Designing a nanobody against a DUF4279 protein

The target is a DUF4279 domain-containing protein from Rosenbergiella.

Target sequence: MNKLKGRWVEVSSDYPSCKGCYATLTIYPKLLHPDIISEMLGITPTRQNIIGEKITNSMGRTREIKKSGWFLSTENIVLSKDLREHLDWILDKIEPASQAIEKLQSRKETTMSISCVWHSLTGDGGPVLWPEQMIRISNLNLELSLDVCFFVDEQ

Starting nanobody, numbered sequentially rather than by an antibody scheme: QVQLQESGGGLVQAGGSLRLSCAASGNLSDDSATGWYRQAPGKEREFVASIAWDGLTAYADSVKGRFTISRDNAKNTVYLQMNSLKPEDTAVYYCAVVQPPEDDPDEVYFYWGQGTQVTVSS

All structures and binding outcomes here are computer predictions, not measurements.

What does S50V do in the binder's CDR2? It is predicted to be deleterious. Serine only grazes target H33, and with valine the model finds no reliable placement for the binder. The small polar side chain may suit this spot better, though its faint contact does not explain why.

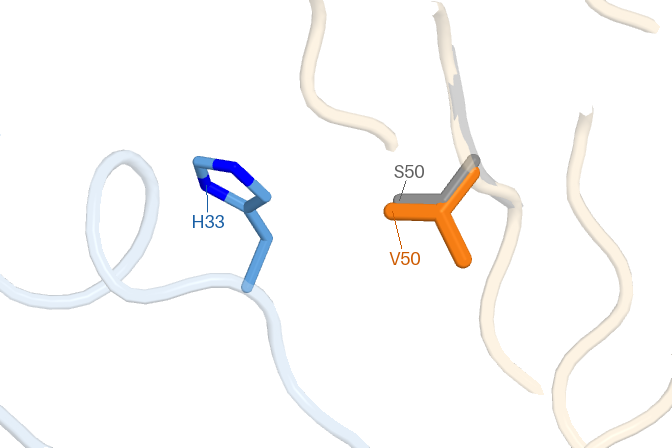
S50V beside target H33, with the old side chain gray, the new one orange and target residues blue. The close-ups each come from a single predicted structure, whose polar contacts are dashed; the text counts only contacts that most of the models share.

How does T57K+F110L fare? The pair is predicted to be strongly beneficial and becomes the current lead. Position 57 in CDR2 brushes target I36 either way. In CDR3, phenylalanine lies against target I51 and G52, while leucine keeps only I51. Binder D31, W53 and V108 gain contacts with target L31, R107 and I51, respectively. Leucine may let the loops settle better, but neither change is tested alone.

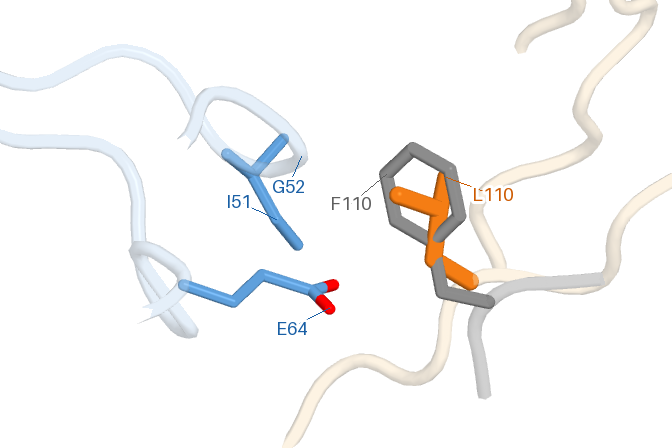
F110L with target I51, G52 and E64.

What about S32T in CDR1? The predicted effect is neutral, so the current lead stays. Both side chains just reach target L31, and the extra methyl group seems to add little. The recently gained contacts of binder D31 and V108 disappear at no evident cost.

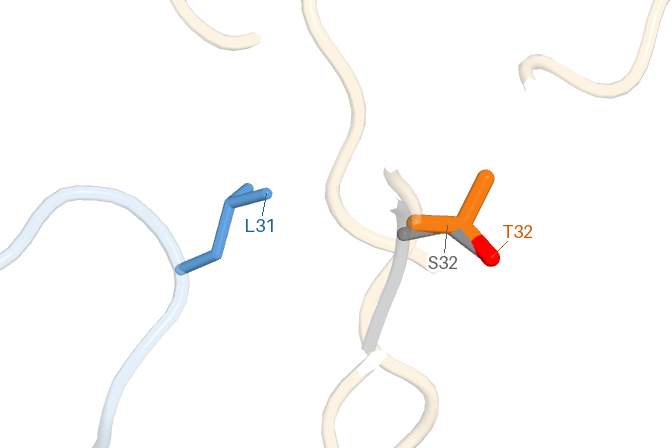
S32T near target L31.

Where does S32F+K57V+V98I+L110R take the design? This step is predicted to be deleterious. Binder F32 has no stable partner, V57 still skims target I36, and I98 in CDR3 keeps target I51 but loses L31. Binder R110 retains I51, forms a salt bridge with target E64, and contacts K66, including a hydrogen bond to its backbone. Meanwhile, binder D31 leaves target L31 and sits near the like-charged E109, which loses its hydrogen bond to binder W53. Those shifts may outweigh the new salt bridge, though no single change can be blamed.

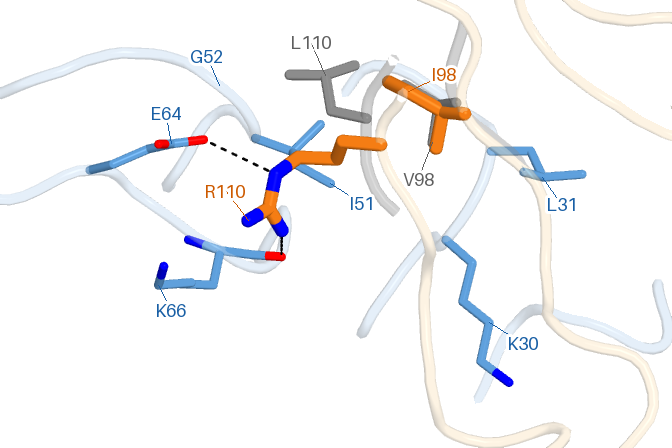
L110R and V98I with target K30, L31, I51, G52, E64 and K66.

What follows from A33S+W53T? The prediction is neutral, and the pair is set aside. In CDR1, serine replaces alanine's nonpolar contact with target L31 by a hydrogen bond to its backbone. In CDR2, threonine gives up tryptophan's contact with target R107 and its hydrogen bond to E109. Binder D106 also gains a backbone hydrogen bond with target K30. Gains and losses may cancel, or each may matter little.

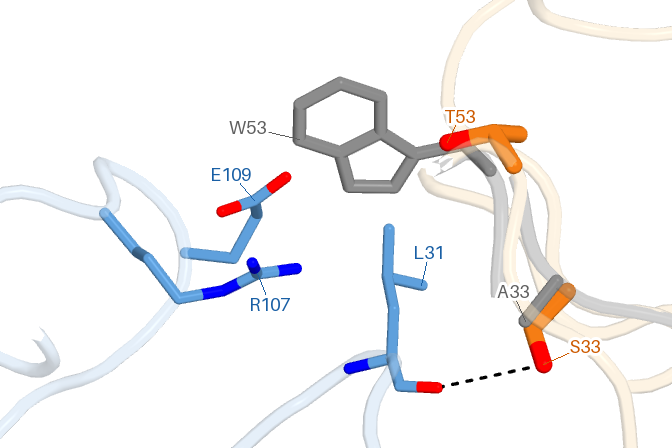
W53T and A33S with target L31, R107 and E109.

How does Y59H+L110S compare with the current lead? It is predicted to be deleterious. Position 59 in CDR2 stays at the fringe of target D35. Binder S110 loses target I51 and only grazes E64, while binder W53 and P100 lose contacts too. Removing a hydrophobic partner from I51 is a plausible cause, but Y59H could contribute.

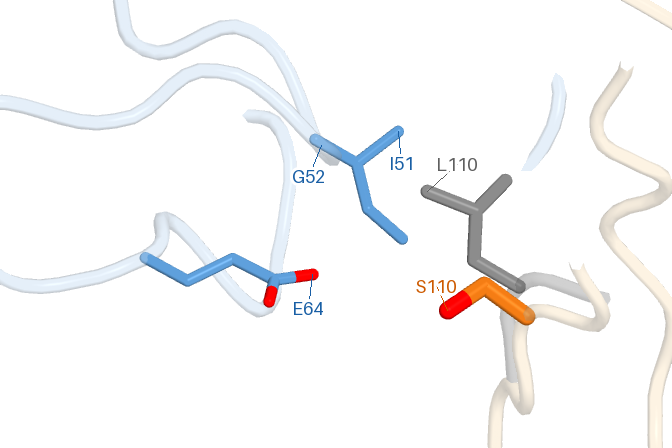
L110S with target I51, G52 and E64.

What happens with Y59P? This change is predicted to be deleterious. Proline, like tyrosine, scarcely meets target D35, so the contacts offer no explanation. Proline restricts the backbone, and tyrosine may support the nanobody's own structure, which would also fit the result with histidine.

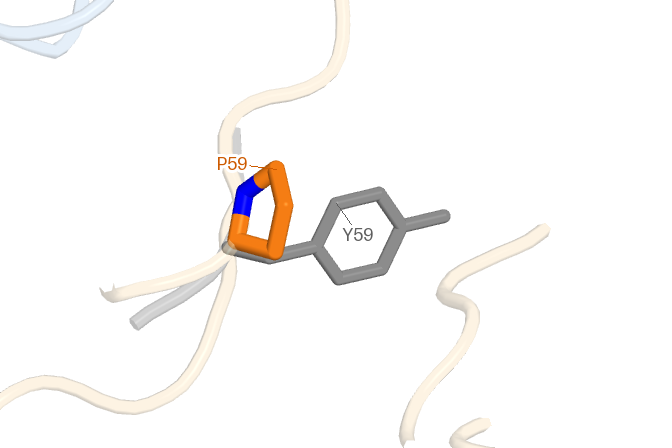
Y59P, with no target residue close enough to be drawn.

What does P100L do in CDR3? It is predicted to be beneficial and joins the current lead. Proline rests on target L31 alone, whereas leucine also reaches K30 and E109. Its longer hydrophobic side chain probably covers more of L31 and the nonpolar stems of those charged neighbours. Binder L56 gains target L32, and binder P105 gains a backbone hydrogen bond with K30. The gain comes even though binder W53 loses its hold on target R107 and E109, and binder D31 leaves L31.

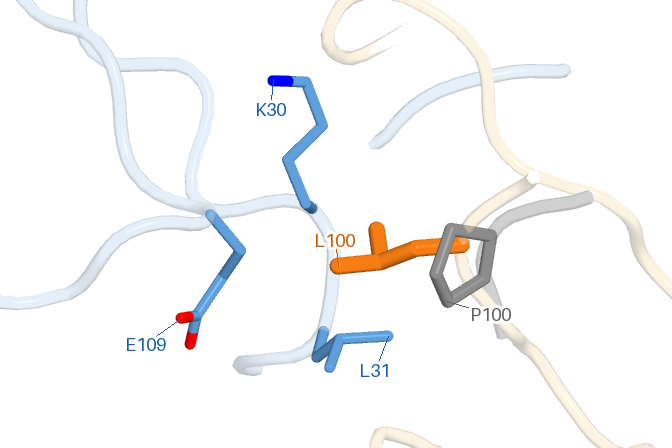
P100L with target K30, L31 and E109.

How does D54E+L110V turn out? The model predicts a neutral effect, and the current lead is unchanged. Glutamate in CDR2 preserves aspartate's salt bridge with target R107, and valine preserves leucine's contact with target I51. Binder framework residues E44 and R45 gain contacts around target K54, while binder L56 loses L32. Both positions appear to tolerate a different length when the chemistry stays the same.

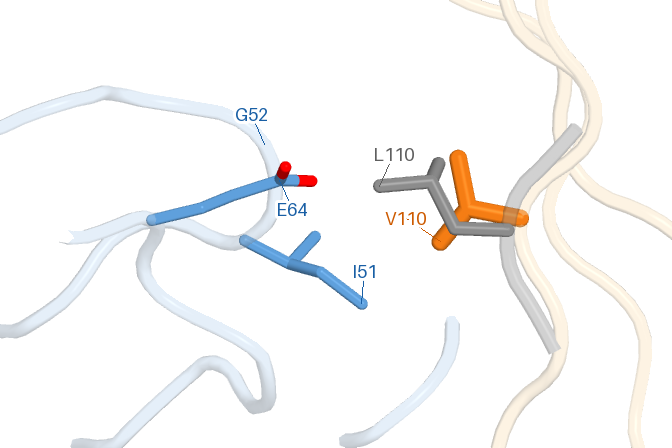
L110V with target I51, G52 and E64.

What comes of D31Y+S32Q+L56M+D106E? Together they are predicted to be neutral and are not kept. Binder Y31 forfeits aspartate's salt bridge with target K108, while E106 in CDR3 makes one with target K30, which aspartate only brushed. Binder Q32 remains marginal to target L31, and M56 matches leucine's contacts with target L32 and I36. One salt bridge may simply compensate for the other.

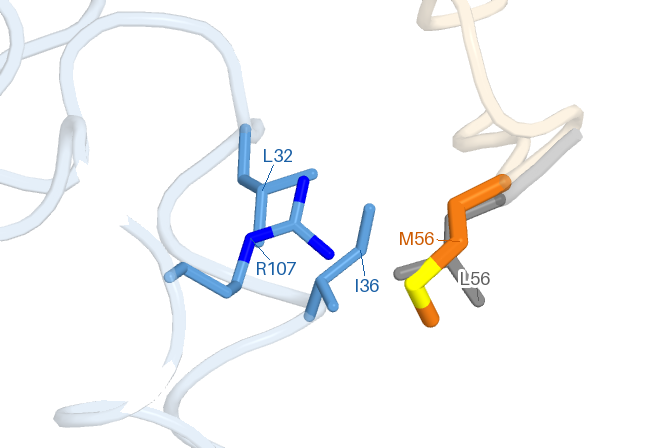
L56M with target L32, I36 and R107.

What does W53T do on its own? Its predicted effect is neutral, and tryptophan stays. In the current lead, W53 only skims target L31, R107 and E109, and threonine makes no lasting contact. The large ring therefore seems to contribute little in this setting.

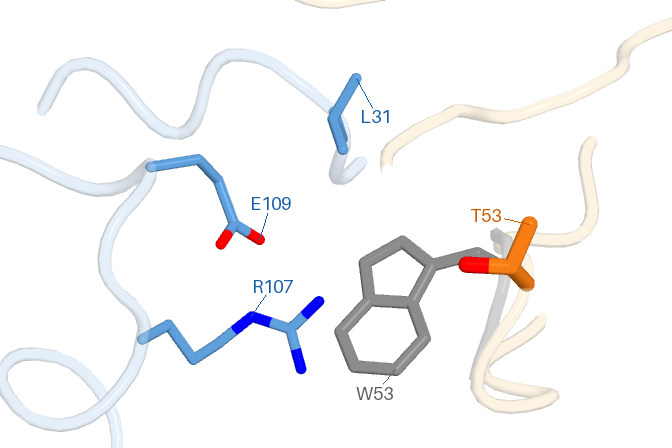
W53T with target L31, R107 and E109.

How does S32N+A52T+V98I+D106N fare? The set is predicted to be beneficial and becomes the current lead. In CDR2, T52 sits against target L32, which alanine hardly reached. Binder I98 keeps valine's contacts with target L31 and I51. Binder N32 stays peripheral to L31, as does N106 to target K30 and K67. A fuller fit against hydrophobic residues could explain the gain, but the credit belongs to the group. V98I also appeared in a deleterious set, where it lost L31, so context may matter.

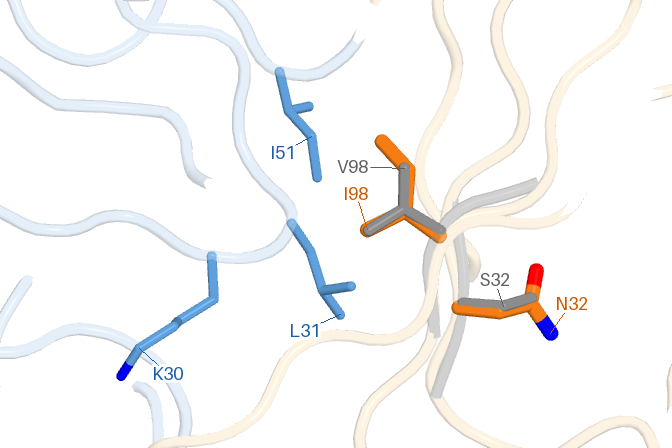
V98I and S32N with target K30, L31 and I51.

What is the effect of T52S+W53L+I98L+L100N? The combination is predicted to be deleterious. Binder S52 loosens from target L32, L53 has no stable contact, and L98 only grazes target L31 and I51. Binder N100 keeps L31 but loses K30 and E109. New contacts from binder N106 to K30 and V108 to L31 do not make up the difference. Thinner hydrophobic coverage is a likely cause, although the changes cannot be separated.

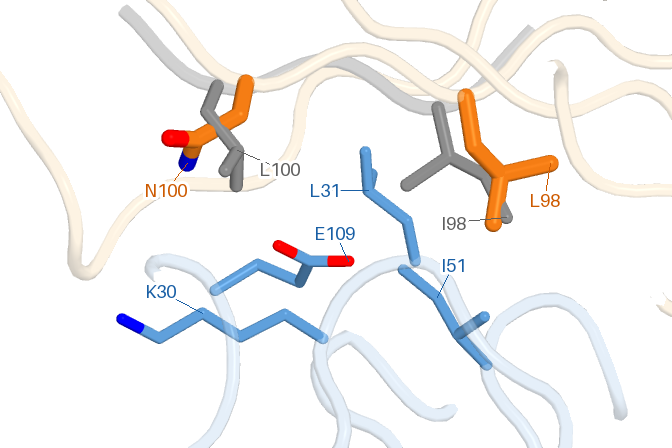
L100N and I98L with target K30, L31, I51 and E109.

What about A58S+L100D+P105M+N106K? The prediction for this step is deleterious. In CDR2, S58 keeps alanine's contacts with target H33 and I36 and adds a hydrogen bond to H33. Binder D100 retains target K30 and L31 and forms a salt bridge with K30, but loses E109. Binder M105 loses proline's faint contact with K30, and K106 only brushes that lysine. Placing a charge against L31, or losing proline's rigidity, may cost more than the polar bonds return.

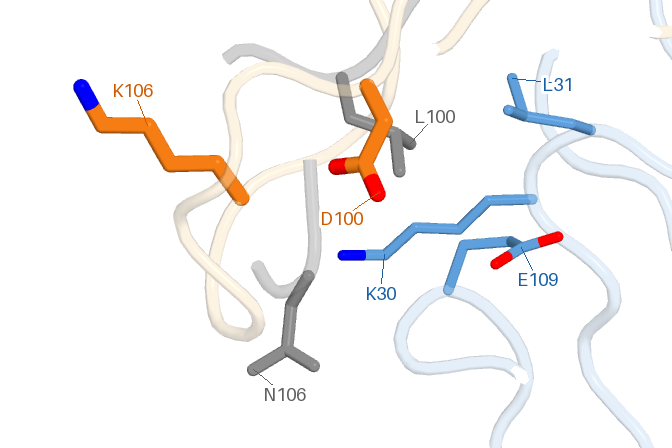
L100D and N106K with target K30, L31 and E109.

What does D54S do? It is predicted to be deleterious and is dropped. Serine cannot replace aspartate's salt bridge with target R107 and finds no steady partner. Binder T52 and L56 also lose target L32, although R45 gains a backbone hydrogen bond with target K54. Since glutamate was tolerated here, a negative charge probably helps anchor CDR2.

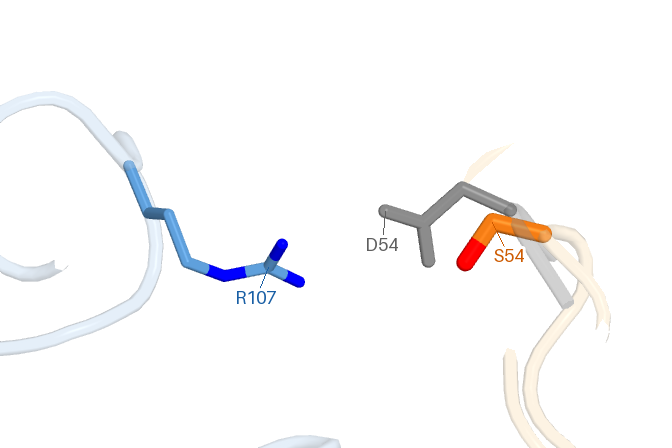
D54S near target R107.

The best design overall carries S32N+A52T+T57K+V98I+P100L+D106N+F110L. It has a confidently modelled interface and is predicted to bind far better than the starting nanobody.

Final sequence: QVQLQESGGGLVQAGGSLRLSCAASGNLSDDNATGWYRQAPGKEREFVASITWDGLKAYADSVKGRFTISRDNAKNTVYLQMNSLKPEDTAVYYCAVIQLPEDDPNEVYLYWGQGTQVTVSS

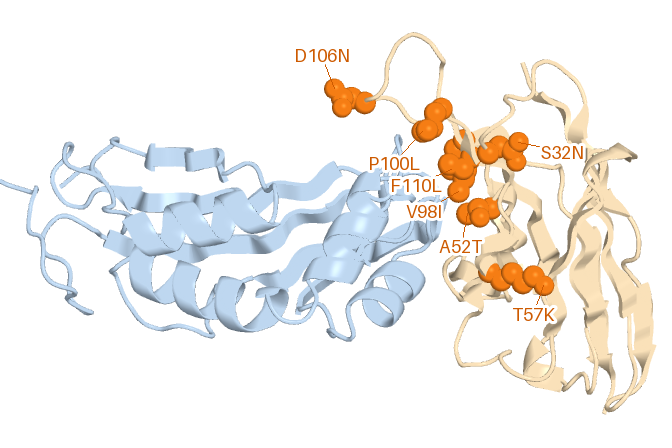
The final complex, with the target pale blue, the binder pale orange and side chains that differ from the start as orange spheres.

For this target, the predictions favor hydrophobic cover over its L31, L32 and I51. On the binder, that means leucine at 100, isoleucine or valine at 98, and leucine or valine at 110, with T52 and L56 against target L32. They also favor an acidic side chain at binder 54, facing target R107. Binder framework residues Y37, E44, R45, F47 and W112 meet the target's I50 to K54 stretch and nearby residues in both the starting and final designs, but none was varied. Binder positions 32 and 53 seem more forgiving.

The predictions argue against the single changes S50V, Y59P and D54S. Less directly, since the evidence comes from combined changes, they disfavor polar or charged residues at binder 100 and 110, even ones that form a new salt bridge.